The target was sulfur carrier protein ThiS from Bacilli.

Target sequence: MKLIINGAEREVDGVQTIADVVAHFGLAGKPLVVEADGAVLTAEQWETADVHANMQIELVHFVGGG

Starting antibody Fv (heavy chain H: and light chain L:, each numbered sequentially): VH: EVQLVESGGGLVQPGGSLRLSCAASGFNFEYYSFNWVRQAPGKGLEWVGQIINGLGSYTTHYAESVKGRFTISRDDSKNSLYLQMNSLKTEDTAVYYCARWDDLFTVLAYWGQGTTVTVSS VL: DIVMTQTPLSLSVTPGQPASISCKSSQSLVDSDGNTLLNWVLQKPGQSPQRLIYEASNRFSGVPDRFSGSGSGTDFTLKISRVEAEDVGVYYCMQSLSPITFGQGTKLEIK

The predicted pose of the binder on its target:
């Protein structure tokens, strides 16, 4: 499906949830903030938040062990 | 809406100093790293330097042309990025842009409108 | 530093015709994860730079699909399939594998 990731259109296959999108970009288990359609999601919400076509997702990867 | 607004440009003599500011709004400033890029009149884009976020220990890097003269800093409580420019040269005359870094795609994703610095006798 | 070389430096195109801009890097832009860290940026007259393409070929949201990027390693191309008046400006390639460097820019004009 087509998603908008960090302001860029991306065709992403095999994803149903935000957790699937996080894993698709190799970010599972990393310090990460996810914002979907303007709302910040907790890591618990990633497993149940369904993705839809043209959904706007911001993946903010924290650098280091803060 | 992501906004970056530069200020503090002006006319300064060679050997002088100037401090630029970049005010950010519409996003969580503390999550991001930032860069300064400049453009001399009628010339192309030149990277000046960067500052990483707090998780990256606010590490800075500079282009060789400005190393030792320019210092990038940030104040996350004020959503502000700064460029301290010392020992200015006529070659530093440019429009200065701040830009928000995107770690996922390794790009300068959002740019300000720029502030003009003129170094002249 | 990685040197980025653009050709041509100036391009004059009849509206509706294609345009092609070459960018060559002094070394491979492929990182340890296999990603190609080549970006394209457009500066329209009187405006600040704006993002166009990341990872050689991927368009940012709002970029028309007449823009396409290609290439790998050290040789990259930006193509505009049918140039429109709004496409006027200076196009820069940019690498982000090491300290950022830009190409010299390619000025696109309508004739």
């Amino acid at each position: 499906m087509k998603l908008i990731i960090n302001g860029a259109e991306r065709e992403v296959d095999g994803v149903q949830t935000i957790a699937d999108v996080v894993a698709h970009f190799g970010l599972a288990g990393k310090p990460l903030v996810v914002e979907a359609d303007g709302a910040v999601l907790t890591a618990e919400q990633w497993e149940t938040a369904d993705v839809h076509a043209n959904m706007q997702i911001e993946l903010v990867h924290f650098v280091g062990g803060g | 809406e992501v906004q970056l607004v530069e200020s503090g440009g002006g006319l300064v003599q060679p050997g002088g100093s100037l401090r630029l500011s970049c005010a950010a709004s519409g996003f969580n400033f503390e999550y991001y790293s930032f860069n300064w890029v400049r453009q001399a009149p009628g010339k192309g884009l030149e990277w000046v330097g960067q500052i990483i976020n707090g998780l990256g220990s606010y590490t800075t890097h500079y282009a060789e042309s400005v190393k030792g003269r320019f210092t990038i800093s940030r104040d996350d409580s004020k959503n502000s990025l700064y460029l301290q420019m010392n020992s200015l040269k006529t070659e530093d005359t440019a429009v200065y842009y701040c830009a928000r870094w995107d770690d996922l795609f390794t790009v300068l994703a959002y740019w300000g409108q720029g502030t003009t610095v003129t170094v002249s006798s | 530093d990685i040197v980025m070389t653009q050709t041509p430096l100036s391009l004059s195109v009849t509206p509706g015709q294609p345009a092609s801009i070459s960018c060559k890097s002094s070394q491979s832009l492929v990182d340890s994860d296999g990603n190609t860290l080549l970006n394209w940026v457009l500066q329209k007259p009187g405006q600040s730079p704006q993002r166009l393409i990341y990872e050689a070929s991927n368009r940012f949201s709002g970029v028309p699909d007449r823009f396409s990027g290609s290439g790998s390693g050290t040789d990259f191309t930006l193509k505009i399939s049918r140039v429109e008046a709004e496409d006027v400006g200076v196009y820069y390639c940019m690498q982000s594998l090491s300290p950022i460097t830009f190409g010299q820019g390619t000025k696109l004009e309508i004739k």

All structures and binding effects described here were predicted by computation, and none was measured.

Design 1 combined H:p.Tyr31Trp and H:p.Tyr32Pro in CDR-H1, and the variant was predicted to bind far worse than the starting Fv. H:Tyr31 had rested against target Val33, Val60 and Phe62, and H:Tyr32 against Val60, but the new complex could not be placed reliably. A bulkier ring or a proline-constrained backbone may have spoiled the fit to this hydrophobic patch. The starting Fv remained the incumbent.

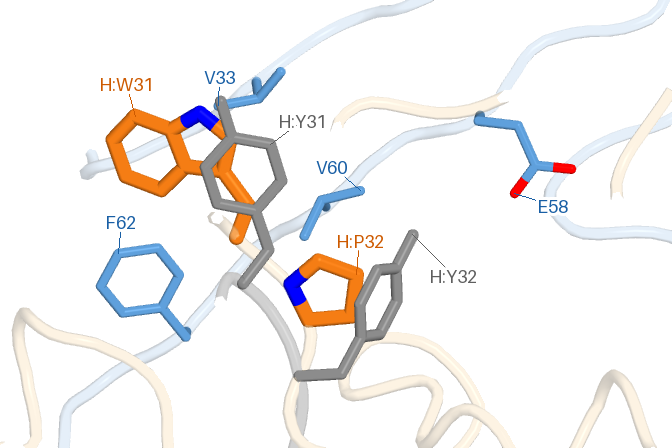
H:p.Tyr31Trp and H:p.Tyr32Pro, with old side chains in gray, new ones in orange, and target Val33, Glu58, Val60 and Phe62 in blue. Only one of the repeated predictions is pictured each time, with dashes for its possible hydrogen bonds; the discussion ignores those that don't recur across predictions.

Design 2, with H:p.Asp102Asn in CDR-H3, was expected to bind less avidly than the incumbent and was dropped. The aspartate had lain against target Asn6 and hydrogen-bonded to it. No dependable binding geometry emerged for the asparagine, though its similar size suggested that the carboxylate itself mattered.

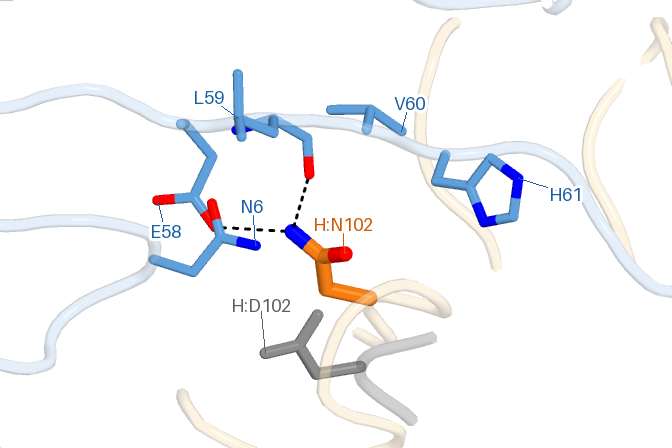
H:p.Asp102Asn beside target Asn6, Glu58, Leu59, Val60 and His61.

Design 3 applied H:p.Tyr31Ala in CDR-H1 and H:p.Arg100Asn in CDR-H3, and predicted binding was much reduced. The pair removed both the ring covering target Val33, Val60 and Phe62 and the positive charge that had formed a salt bridge with target Glu58. Either loss could have been responsible, and the variant's position on the target was uncertain. Neither change was kept.

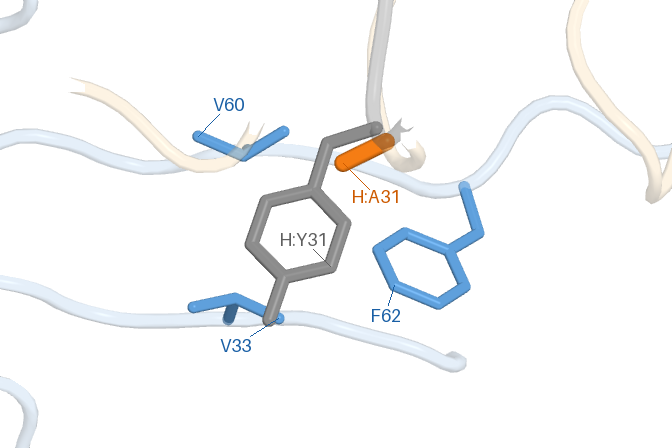
H:p.Tyr31Ala with target Val33, Val60 and Phe62.

Design 4 introduced H:p.Tyr32Arg in CDR-H1, an improvement over the incumbent in predicted binding. Like the tyrosine, the arginine leaned on target Val60, but it also made salt bridges with target Glu35 and Glu58. Its aliphatic stem and charged tip seemed well suited to a hydrophobic spot bordered by acids. Although H:Leu104 lost contact with target Phe25 and H:Phe105 with target Ile5, this design became the incumbent.

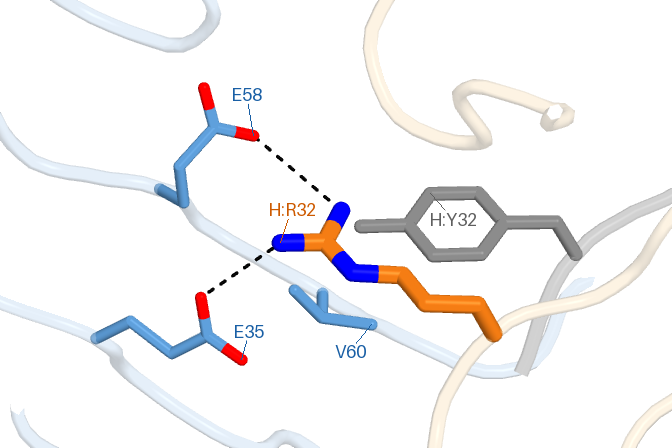
H:p.Tyr32Arg with target Glu35, Glu58 and Val60.

Design 5, the L:p.Phe60Met variant in CDR-L2, was computed to bind far worse and was set aside. In the incumbent, the phenylalanine only grazed target Asn6 and Gly7, and the methionine was similarly marginal against these and Ala8. Elsewhere, H:Phe105 regained target Ile5 and L:Ser61 settled against target Gly7. The contacts did not explain so large a drop.

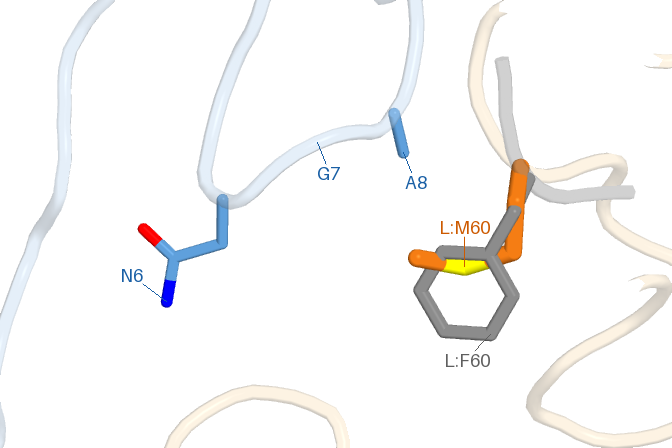
L:p.Phe60Met near target Asn6, Gly7 and Ala8.

Design 6 carried H:p.Asn28His in CDR-H1 and was predicted to bind more avidly than the incumbent. The asparagine had contacted target Val40, whereas the histidine lay against both Val40 and Glu35. The broader imidazole ring plausibly covered more of the surface next to the H:Arg32 salt bridges. The change joined H:p.Tyr32Arg in the new incumbent.

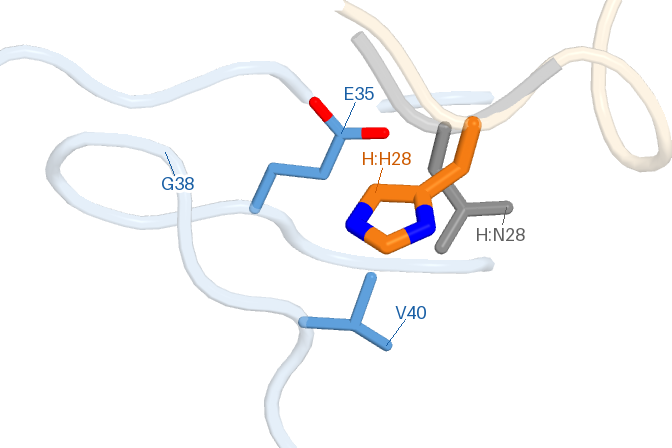
H:p.Asn28His with target Glu35, Gly38 and Val40.

In design 7, with L:p.Ser61Pro applied in CDR-L2, modelled binding was greatly weakened. The serine's backbone had hydrogen-bonded to the backbone of target Gly7, while the proline sat against target Ala8 instead. The Fv also shifted: H:His28 gained a hydrogen bond to the backbone of target Gly38, and H:Tyr31 traded target Phe62 for Val40. Proline lacks an amide hydrogen and restricts the main chain, so it may have removed an anchor that set the binding orientation. The serine was retained.

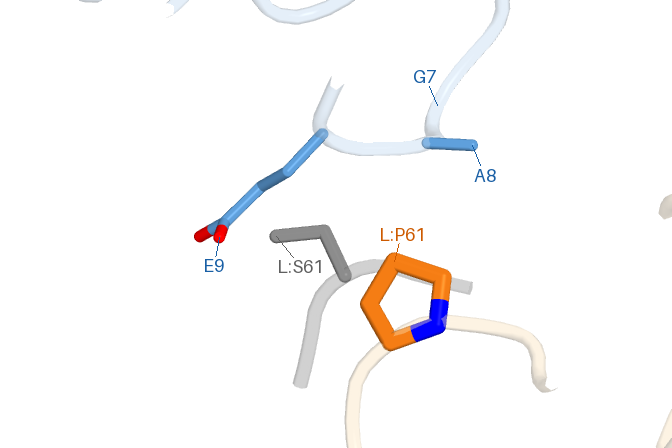
L:p.Ser61Pro beside target Gly7, Ala8 and Glu9.

Design 8 paired H:p.Ile52Gln with H:p.Asn53Ser in CDR-H2, a step forward in modelled binding. H:Ile52 had only brushed target Val63, and H:Asn53 had lain on target Phe62. Afterwards H:Gln52 took over the contact with Phe62, and H:Ser53 had no persistent partner. H:Leu104 recovered target Phe25, while H:Tyr31 let go of target Phe62. The longer glutamine may have met the aromatic ring more comfortably, but neither change was tested alone. Both were carried into the new incumbent.

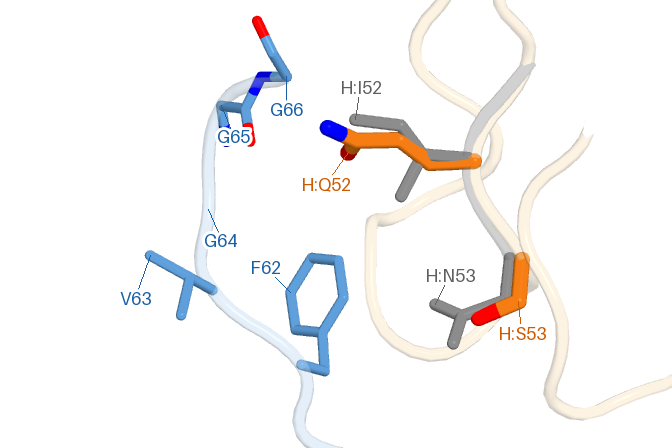
H:p.Ile52Gln and H:p.Asn53Ser with target Phe62, Val63 and Gly64 to Gly66.

Design 9, the H:p.Phe34Met variant in CDR-H1, was predicted to bind worse and was not kept. Neither side chain engaged the target consistently, yet H:Leu104 lost target Phe25. The effect was likely indirect, perhaps because the phenylalanine helped support the binding loops from within the domain.

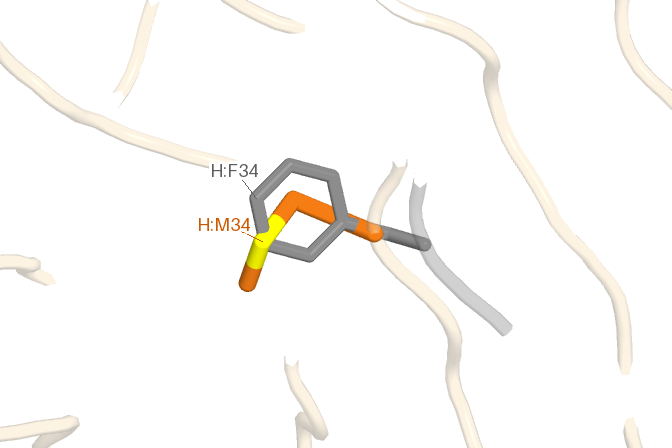
H:p.Phe34Met, with no target residue near enough to be drawn.

Design 10, with H:p.Leu55Met and H:p.Ser57Gly in CDR-H2, was expected to bind about as avidly as the incumbent. The methionine preserved the leucine's contact with target Phe62 and also reached target Pro31. Neither serine nor glycine at H:57 made lasting contact. Either hydrophobic side chain apparently served at H:55, at least in this pairing, and the incumbent stood.

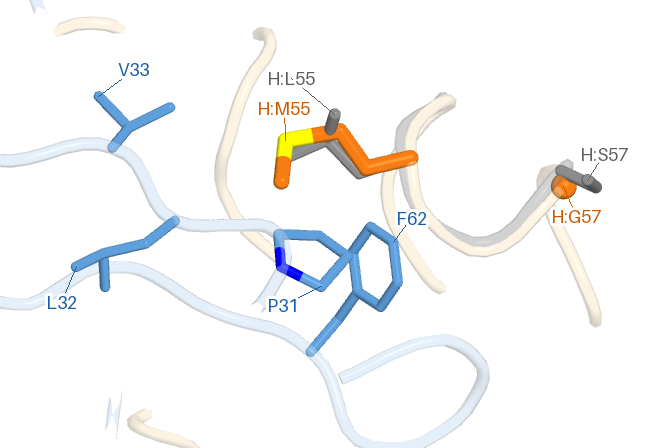
H:p.Leu55Met and H:p.Ser57Gly with target Pro31, Leu32, Val33 and Phe62.

With H:p.Gly56Leu in CDR-H2 and H:p.Asp102Asn in CDR-H3 applied in design 11, computed binding fell sharply. The glycine had skimmed target Phe62, and the leucine merely skimmed Phe62 and Gly64. H:Asn102 kept the aspartate's interactions with target Asn6, added a hydrogen bond to its backbone, and removed a negative charge near target Glu58. Meanwhile H:Tyr31 gained target Val40 and H:Leu104 lost target Leu59. The local chemistry at H:102 looked favorable, but the same change had fared worse alone in design 2. The aspartate may have helped shape its loop, and replacing the glycine may have added strain. Both changes were discarded.

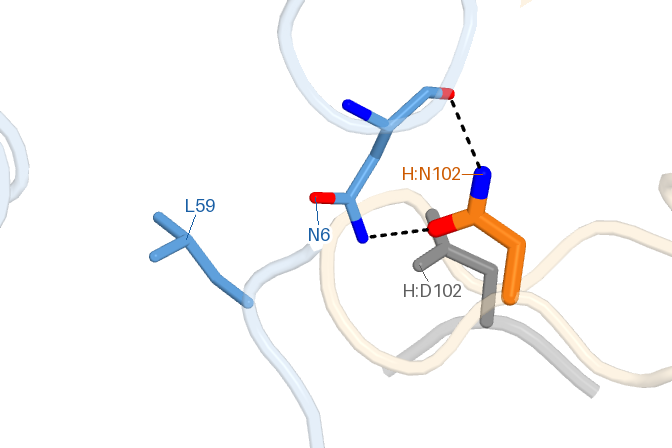
H:p.Asp102Asn with target Asn6 and Leu59.

Design 12 combined H:p.Phe105Asn in CDR-H3 with L:p.Phe60Ala in CDR-L2, a large step backward in predicted binding. H:Phe105 had lain across target Asn6 and Ala8, whereas the asparagine hydrogen-bonded to the Asn6 backbone and to target Arg10. L:Ala60 gave up the phenylalanine's faint contact with target Asn6, Gly7 and Ala8. H:Trp101 picked up target Gly66, but H:Leu55 lost target Phe62 and H:Leu104 lost target Phe25 and Leu59. The new polar bonds apparently could not replace the nonpolar contact, though either change could have driven the loss. The incumbent was unchanged.

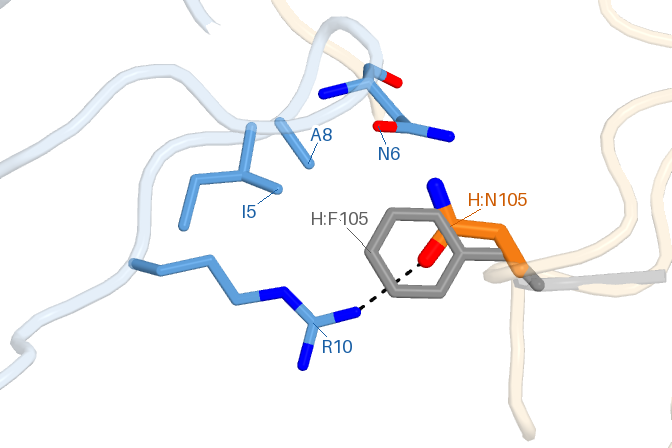
H:p.Phe105Asn with target Ile5, Asn6, Ala8 and Arg10.

Design 13, the H:p.Asp103Glu variant in CDR-H3, was predicted to bind about as well as the incumbent. The aspartate had rested on target His61, and the longer glutamate extended to target Phe62 and Val63 as well, while H:Leu104 lost target Phe25. With the charge conserved, the gains and the loss may have cancelled. The change was not adopted.

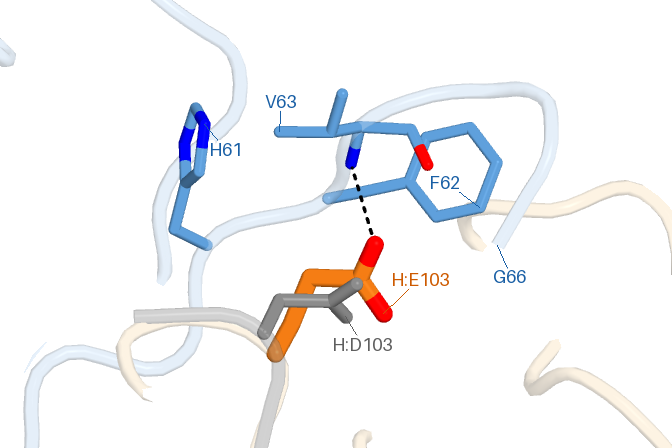
H:p.Asp103Glu with target His61, Phe62, Val63 and Gly66.

Design 14, with H:p.Arg32Ile in CDR-H1 and H:p.Gln52Leu in CDR-H2, was expected to bind far less avidly than the incumbent. H:Ile32 still touched target Val60 and H:Leu52 still touched target Phe62, but the salt bridges to target Glu35 and Glu58 disappeared, as did the contact of H:Leu104 with target Phe25. Given design 4, the missing charge was the likeliest cause, although a contribution from the leucine could not be excluded. Neither change went forward.

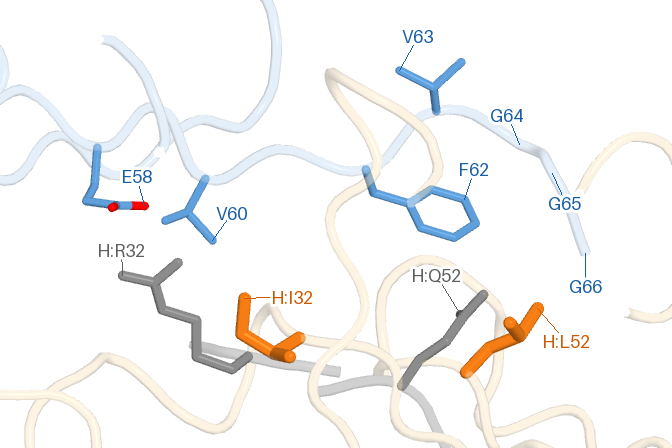
H:p.Arg32Ile and H:p.Gln52Leu with target Glu58, Val60, Phe62 and Val63.

In design 15, with H:p.Phe105Ile applied in CDR-H3, predicted binding was much diminished. Where the phenylalanine had covered target Asn6 and Ala8, the isoleucine scarcely reached Asn6. Its neighbor H:Leu104 exchanged target Asn6 and Phe25 for Leu27, and H:Asp103 lost target His61. Hydrophobicity alone seemed insufficient here, and the flat ring may also have positioned the adjacent loop residues. The phenylalanine stayed.

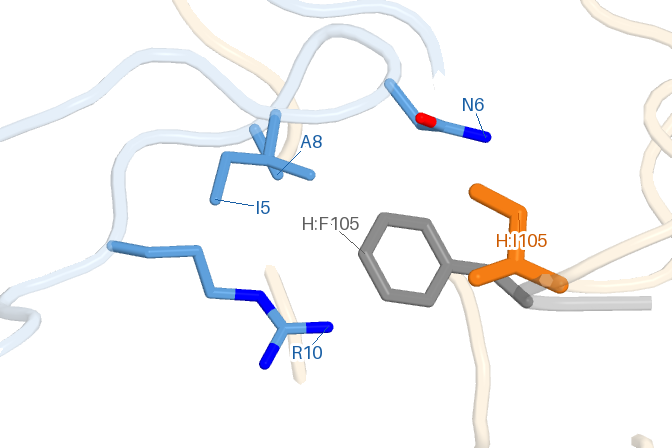
H:p.Phe105Ile beside target Ile5, Asn6, Ala8 and Arg10.

Design 16 joined H:p.His28Lys in CDR-H1 to L:p.Phe60Thr in CDR-L2, a major setback in computed binding. The lysine lay against target Glu35 and Val40 as the histidine had, without forming a salt bridge. The threonine retained only a glancing contact with target Gly7, where the phenylalanine had also brushed Asn6 and Ala8. L:Arg51 gained a hydrogen bond to the backbone of target Asn6, but H:Leu104 lost target Phe25 and H:Phe105 lost target Ala8. The two effects could not be separated, although designs 5 and 12 had also fared much worse without L:Phe60. Both changes were dropped.

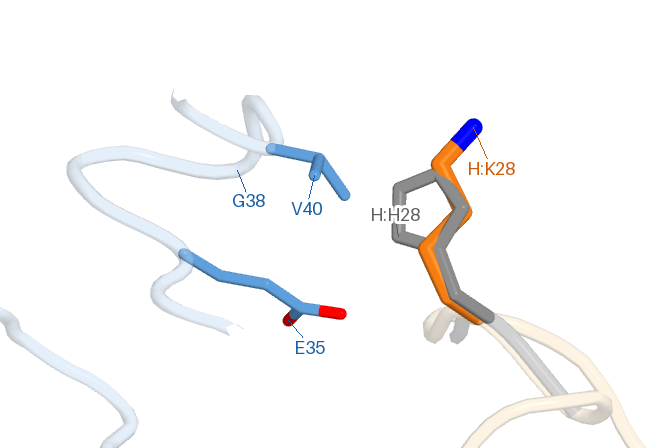
H:p.His28Lys with target Glu35, Gly38 and Val40.

The best design overall was design 8, carrying H:p.Asn28His, H:p.Tyr32Arg, H:p.Ile52Gln and H:p.Asn53Ser. It was predicted to bind far better than the starting Fv, with moderate confidence in the modelled interface.

Final sequence: VH: EVQLVESGGGLVQPGGSLRLSCAASGFHFEYRSFNWVRQAPGKGLEWVGQIQSGLGSYTTHYAESVKGRFTISRDDSKNSLYLQMNSLKTEDTAVYYCARWDDLFTVLAYWGQGTTVTVSS VL: DIVMTQTPLSLSVTPGQPASISCKSSQSLVDSDGNTLLNWVLQKPGQSPQRLIYEASNRFSGVPDRFSGSGSGTDFTLKISRVEAEDVGVYYCMQSLSPITFGQGTKLEIK

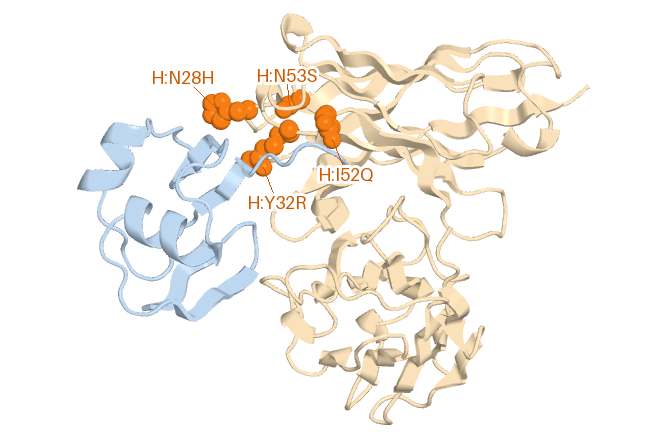
The whole final complex, with the target in pale blue, the binder in pale orange and the side chains that differ from the start as orange spheres.

The predictions favored a binder that met target Glu35 and Glu58 with positive charge while covering the hydrophobic surface beside them. Arginine at H:32 did both, alongside H:Arg100 on target Glu58, histidine at H:28 over target Glu35 and Val40, and H:Tyr31 on target Val33. Around target Phe62, they favored glutamine at H:52 together with serine at H:53, and accepted leucine at H:55 or, with H:Gly57, methionine. Along target Asn6 to Ala8, they preferred aspartate at H:102, phenylalanine at H:105 and L:60, and a residue such as serine at L:61 that could keep the backbone hydrogen bond to target Gly7. H:Leu104 against target Asn6, Phe25 and Leu59 and L:Tyr54 against target Ala8 also formed part of the interface but were never varied, while H:103 tolerated either acidic residue against target His61.

The predictions argued against proline in the contact loops, removal of the salt-bridging arginines, and replacement of the phenylalanines at H:105, L:60 and H:34, even though the last two made little or no contact with the target. Added contacts alone were no reliable sign of better predicted binding.